The target is an unannotated protein, or possibly one domain of it, from an unclassified Lentimonas.

Target sequence: MCFSASADEHGHEHEDTPLAEEMSAMGKPFKMLSRTFKKTPDPAKNAEYVAWAETFLKHTKLSAQYTPALVEKLEPAEQKKMEAAYQVAIKESVKTAEQLVVALKAEDYATAKKLLADLNSQKKKGHGKFQEDED

Starting nanobody sequence: QVQLVETGGGSVQAGDSLTLSCAASERIDDFYPVGWYRQVPGKEREPVAALRISSGSTNYADSVEGRFTISRDNAKNTMYLRMSSLKPEDTAVYYCAARADGFMIPGPLYWGQGTQVTVSS

Structure prediction before any mutation:
Amino acid sequence: MCFSASADEHGHEHEDTPLAEEMSAMGKPFKMLSRTFKKTPDPAKNAEYVAWAETFLKHTKLSAQYTPALVEKLEPAEQKKMEAAYQVAIKESVKTAEQLVVALKAEDYATAKKLLADLNSQKKKGHGKFQEDED
Amino acid sequence: QVQLVETGGGSVQAGDSLTLSCAASERIDDFYPVGWYRQVPGKEREPVAALRISSGSTNYADSVEGRFTISRDNAKNTMYLRMSSLKPEDTAVYYCAARADGFMIPGPLYWGQGTQVTVSS
């Protein structure tokens, strides 16, 4: 665990990974869209919603290019399974984000709200699966 | 971008108690452990206490176990380090560290500016 008293923690500063940066970059537009769609969205602001969704999609695609650092502590066979599961999960999010951009460009807010709920489920599933070192 | 601000440091006597706070400017990740670290001049920064918000599990350095308690106020985006039975060897700059809320994996790690704790014998 990174909060353990290990020699690596004493000798080196923590480094951010490119994947961590992409995940934060996804998180911000997702939060803005989620807050908006808990309420009735204002069609006059639709260009802003599309821009947030396009930003989210951009960074979701970039995230698919990386392997999570969290898998480095696993046995080789388990690491391979975790990497494959991550690729399945992130590609599902790419597809959902693509559909979200289409729905927002069409001002189909019922579909957009459903797709945002799907993304929230994918977010929660990923945190429970790709963050923990073991059960 | 997350800003972490530590407060509550100061000069105290051996045996005293002190509580440090770490306020986050926005939501931090619930699954990556939030931590307190300390650095003594001339030494490397060392871990002190960690809390995984999602599970509530805690971990402490052997030198502080039983004396220090890490906790969180969910409503305020604030973590605490309650330090009791302070010793001169607890004298250090104390830092908090947390990861930004990401999407399905935590975002980057951020550190506070540090707060000085000085314990006189």

Every structure and outcome described here is a computed prediction, and none has been measured.

The first variant combines D29N, G102D and P108V in the binder, and it scores far below the starting design. At the start, D29 hydrogen-bonds to target H127 and Q131, while in CDR3, G102 grazes target M23 and S24 and P108 rests on the same helix. The variant cannot be placed reliably. An aspartate may be too much to fit where glycine sits, but any of the substitutions could be responsible.

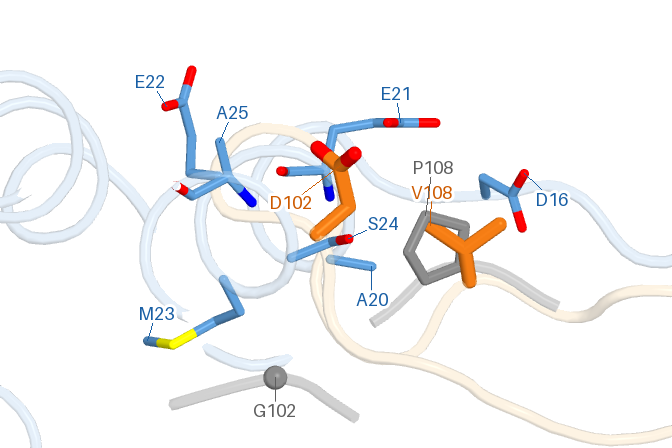
P108V and G102D are overlaid on the earlier pose near target A20, E21, M23 and S24, with old side chains gray, new ones orange and target residues blue. Throughout, dashed lines are the polar contacts of just the one model drawn; some don't hold up in repeat predictions, and the text doesn't count them.

P33D, I105G and L109Q together also score far below the start, with no dependable model of the complex. I105 lies against a largely hydrophobic patch of target L19, M23, P68, Y86 and F130. Removing that side chain is a plausible cause, since P33 has no stable contact and L109 bonds to target D16 through its backbone.

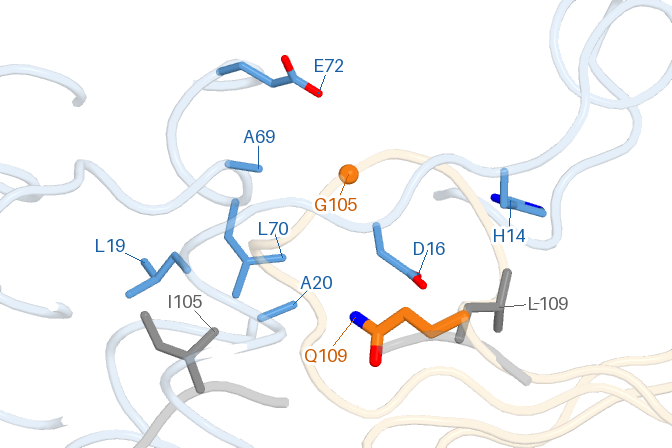
I105G and L109Q are superimposed on the earlier pose beside target D16, L19 and A20.

Y32M, in CDR1, scores above the start and becomes the running best. The tyrosine only brushes target C2 and Q131, whereas methionine packs against Q131 and E134, perhaps because a flexible chain settles more easily along this loop. The binder also moves, bringing its P33 onto target D135 and its R45 into a salt bridge with target E13, so the benefit may not be purely local.

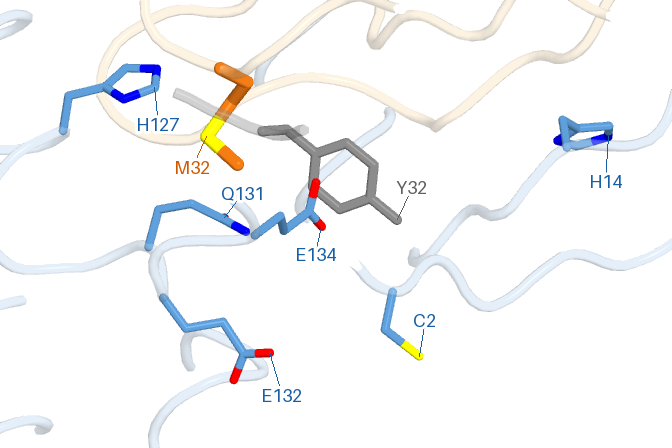
Y32M is shown with target C2, Q131 and E134.

Adding D29Q, P106F and Y110F gives a score far below the running best. F106 keeps the proline's contacts with target H127 and Q131, but Q29 finds no lasting partner and F110 loses the tyrosine's packing against target H14. In the altered pose, binder M32 leaves target Q131 and E134, which may undo the previous gain.

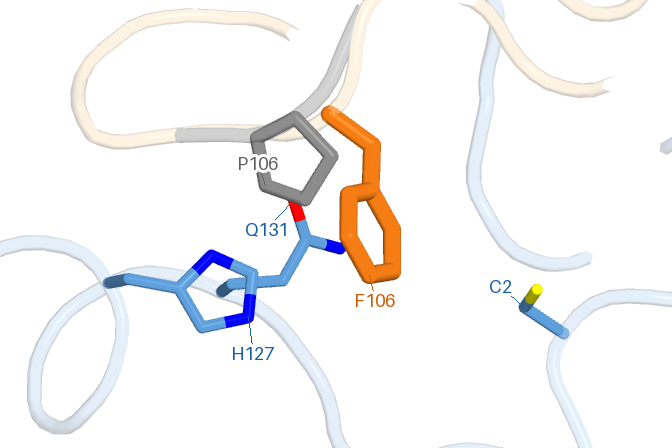
P106F appears beside target H127 and Q131.

On its own, I105L scores below the running best. Leucine still covers target L19, M23, P68 and F130 and also reaches Q131, so local packing does not explain the drop. The cost may lie in an accompanying shift, which separates binder M32, P33 and R45 from target Q131, D135 and E13, respectively.

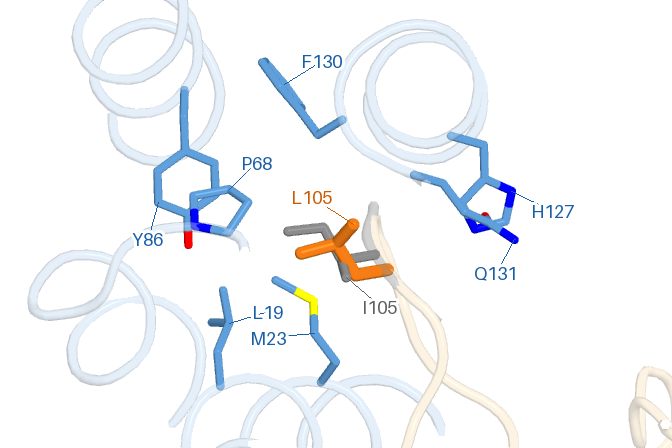
I105L is drawn among target L19, M23, P68, F130 and Q131.

With F103M, the score falls far below the running best. F103 sits among target M26, F30, F56, L119 and K123, with a main-chain hydrogen bond to target M23. Methionine is hydrophobic too, yet no trustworthy pose remains, suggesting that this partly aromatic pocket needs the bulk and rigidity of a ring.

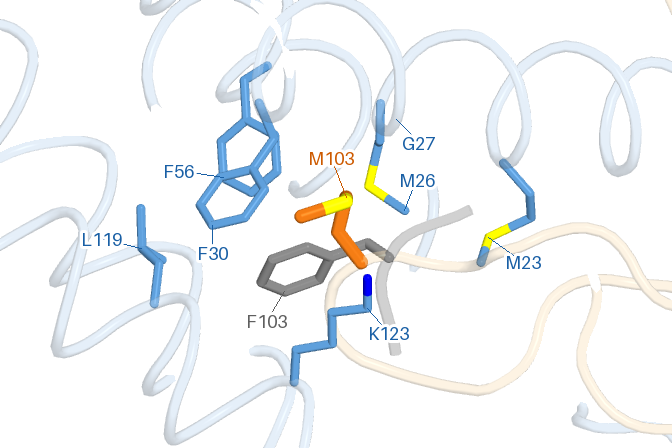
F103M is shown with target M26, F30, F56, L119 and K123.

The variant carrying A50P, D101N and L109D scores far below the running best, and its placement is uncertain. D101N removes the charge that pairs with target K123, L109D puts an acid where leucine touches target F3 and E15, and A50P could distort the binder's own strand. These effects cannot be separated.

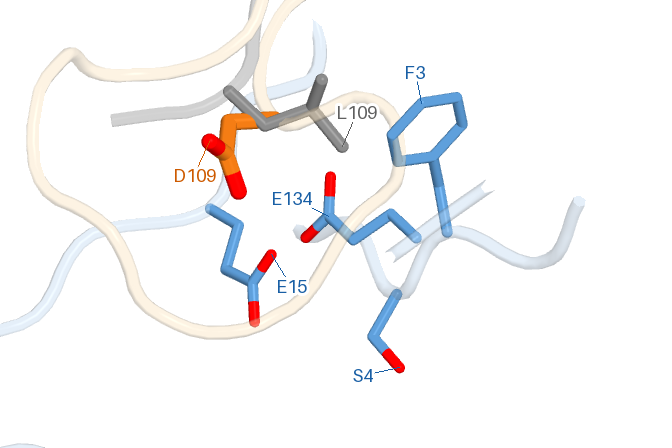
L109D is overlaid on the earlier pose near target F3 and E15.

M104F alone scores below the running best. The ring keeps methionine's contacts with target M23, Y86, A89, I90, G126 and F130 and adds K123, so the pocket appears to have room. However, the main-chain hydrogen bond to target H127 disappears, as do outlying contacts made by binder P33, Y37 and R45. Those losses may outweigh the extra packing in this background.

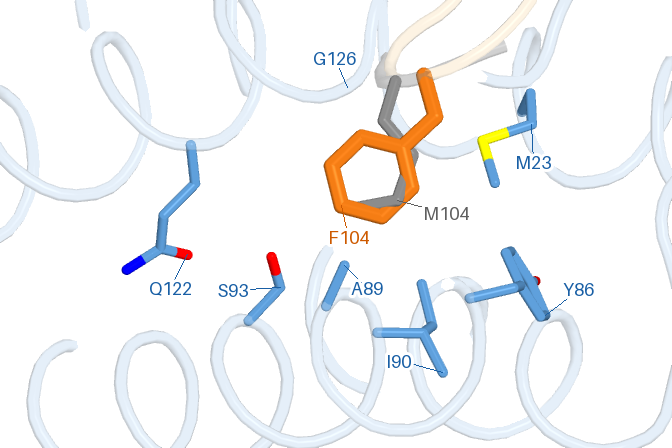
M104F is surrounded by target M23, Y86, A89, I90 and G126.

R27F also comes in below the running best. The arginine packs against target K31 despite their like charges, and phenylalanine removes the repulsion but holds no contact of its own. As the pose changes, binder D30 pairs with target K31, while binder F31 and M32 lose their packing, apparently a poor exchange.

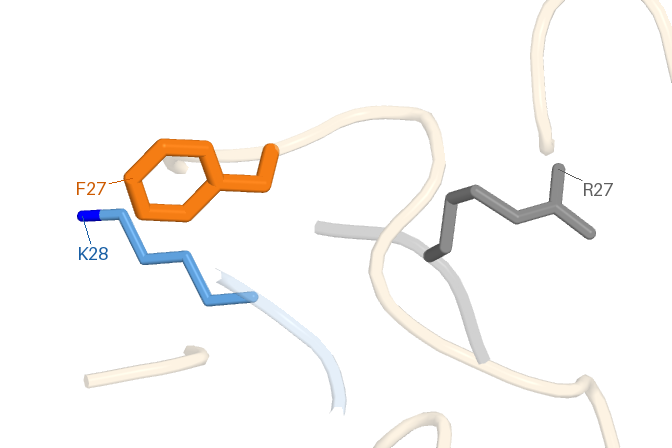
R27F is shown near target K28, with the old binder laid onto the new pose.

Together, P33R, M104F and P108L score above the running best, and all are carried forward alongside Y32M. R33 trades proline's packing on the target's acidic tail for a salt bridge with E134. L108 keeps contact with target D16, A20 and E21 and adds a backbone hydrogen bond to S24. The binder repositions, pairing its D30 with target R35 and its R99 with target E13. F104 makes the same contacts as when it lost ground alone, so the gain presumably depends on its companions or on the combination.

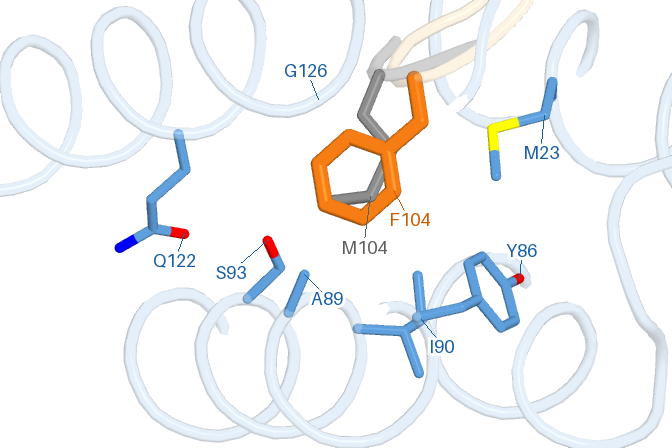
M104F is drawn against target M23, Y86, A89 and I90.

M32V, S54I and I105L lift the score above that design, giving a new running best. V32 gives up methionine's contact with target E134, and position 54 has no consistent partner before or after. L105 retains target L19, M23 and F130 and adds P68 and Q131, while binder F104 and L108 pick up packing on target Q122 and S24. A snugger CDR3 may be the reason, but I105L alone scored lower earlier, so any benefit from it seems to depend on context.

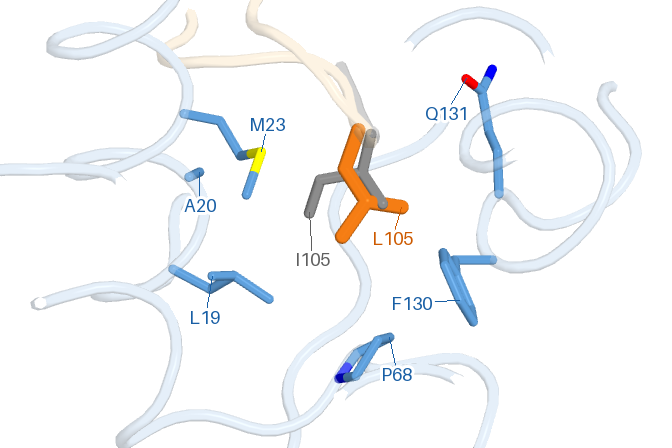
I105L appears with target L19, M23, P68, F130 and Q131.

The single substitution R33S scores below the running best. By now R33 forms its salt bridge with target E13, and serine instead hydrogen-bonds to the backbone of target A5 and A7. The pose shifts and binder R99 loses target E13 too, suggesting that the new hydrogen bonds do not make up for charge pairing.

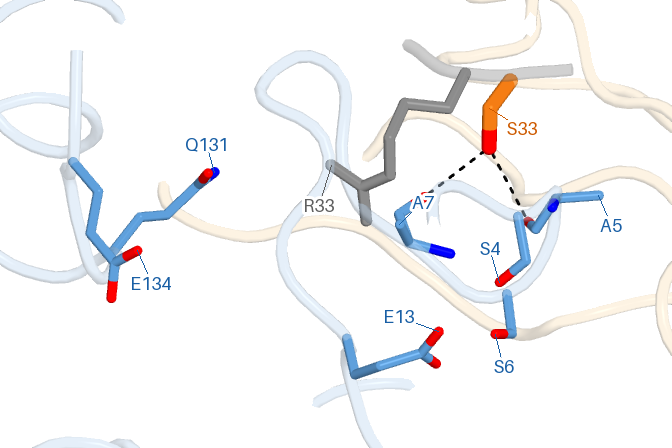
R33S is shown with target A5, A7, E13 and E134.

Combining R52G, G102L and F104Y drops the score far below the running best and leaves no credible pose. R52G removes a side chain that leans on target D135, G102L adds bulk close to the target helices, and F104Y brings a hydroxyl into a mostly nonpolar pocket. Each could hurt, though none is isolated.

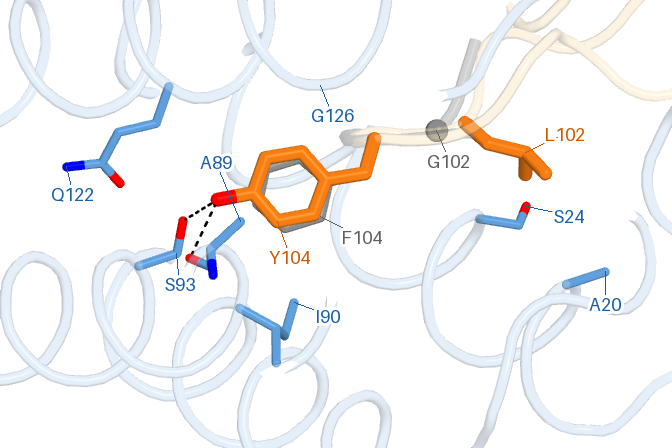
F104Y and G102L are drawn near target S24, A89, I90 and G126.

D29E, L105T and L109P likewise score far below the running best. E29 keeps the negative charge but loses the salt bridge to target R35. The smaller, more polar T105 holds on to target F130 alone, probably leaving the hydrophobic patch poorly covered. P109, which has no amide hydrogen, loses the backbone bond to target D16.

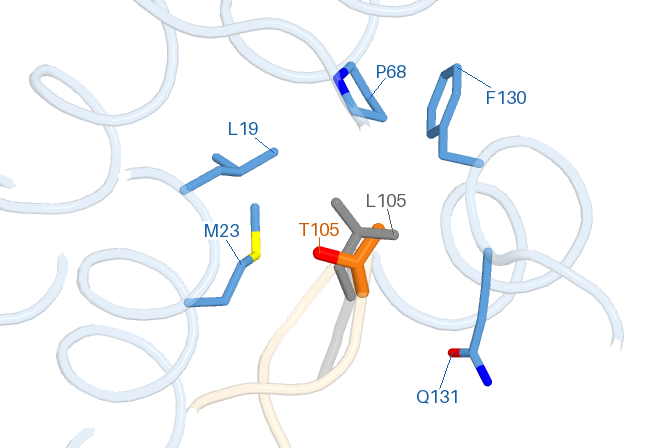
L105T is shown beside target L19, M23, P68 and F130.

A variant with R27D, R52H and P106F scores below the running best. F106 extends from target Q131 onto H127 and E134, but H52 only skims target D135. D27 loses arginine's packing against target R35 and, despite its complementary charge, forms no salt bridge. The ring's wider reach seems insufficient to compensate.

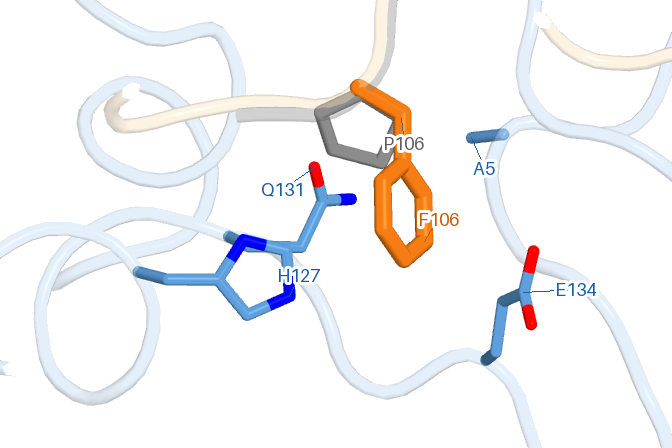
P106F is drawn with target H127, Q131 and E134.

With D29N, R33G and R52P, the score is again below the running best. The salt bridges from D29 to target R35 and from R33 to target E13 vanish, along with R52's packing on target D135. In the shifted pose, G33 and P52 merely graze the target's N-terminus, consistent with the charged residues helping to orient the binder.

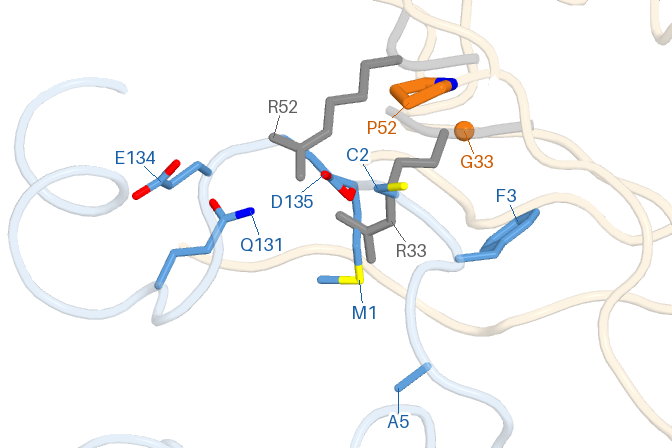
R33G and R52P appear with target M1, F3, E134 and D135.

The best design overall therefore carries Y32V, P33R, S54I, M104F, I105L and P108L. It scores far above the start, and its interface is predicted with confidence.

Final sequence: QVQLVETGGGSVQAGDSLTLSCAASERIDDFVRVGWYRQVPGKEREPVAALRIISGSTNYADSVEGRFTISRDNAKNTMYLRMSSLKPEDTAVYYCAARADGFFLPGLLYWGQGTQVTVSS

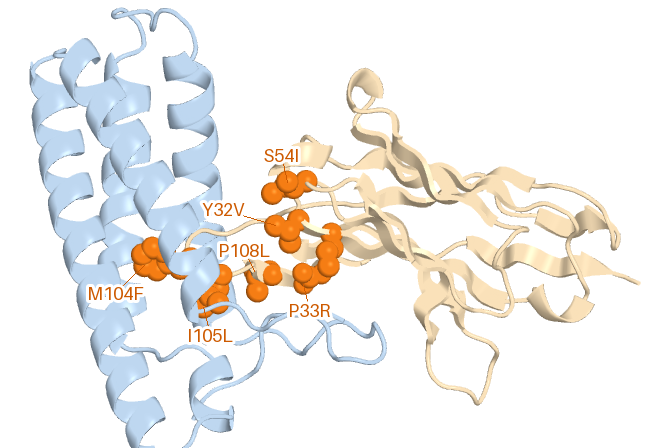
The whole final complex is shown with the target pale blue, the binder pale orange and the side chains that differ from the start as orange spheres.

Against this target, the predictions favor a hydrophobic CDR3 lying against the helices. They prefer phenylalanine at binder position 103, a large nonpolar residue at 104, and leucine or isoleucine at 105, with L108 resting near target A20 and S24. F104 and L105 are favored only in combination with other substitutions.

Around that core, the models favor complementary charges: binder D29 and D30 facing target R35, binder D101 facing target K31 and K123, and binder R33 and R99 facing target E13. The clearest things to avoid are methionine at 103 and, less severely, serine at 33 or phenylalanine at 27. Combined variants also argue, less directly, against enlarging G102, placing small or polar residues at 105, putting phenylalanine at 106, or replacing D29, R52 or L109.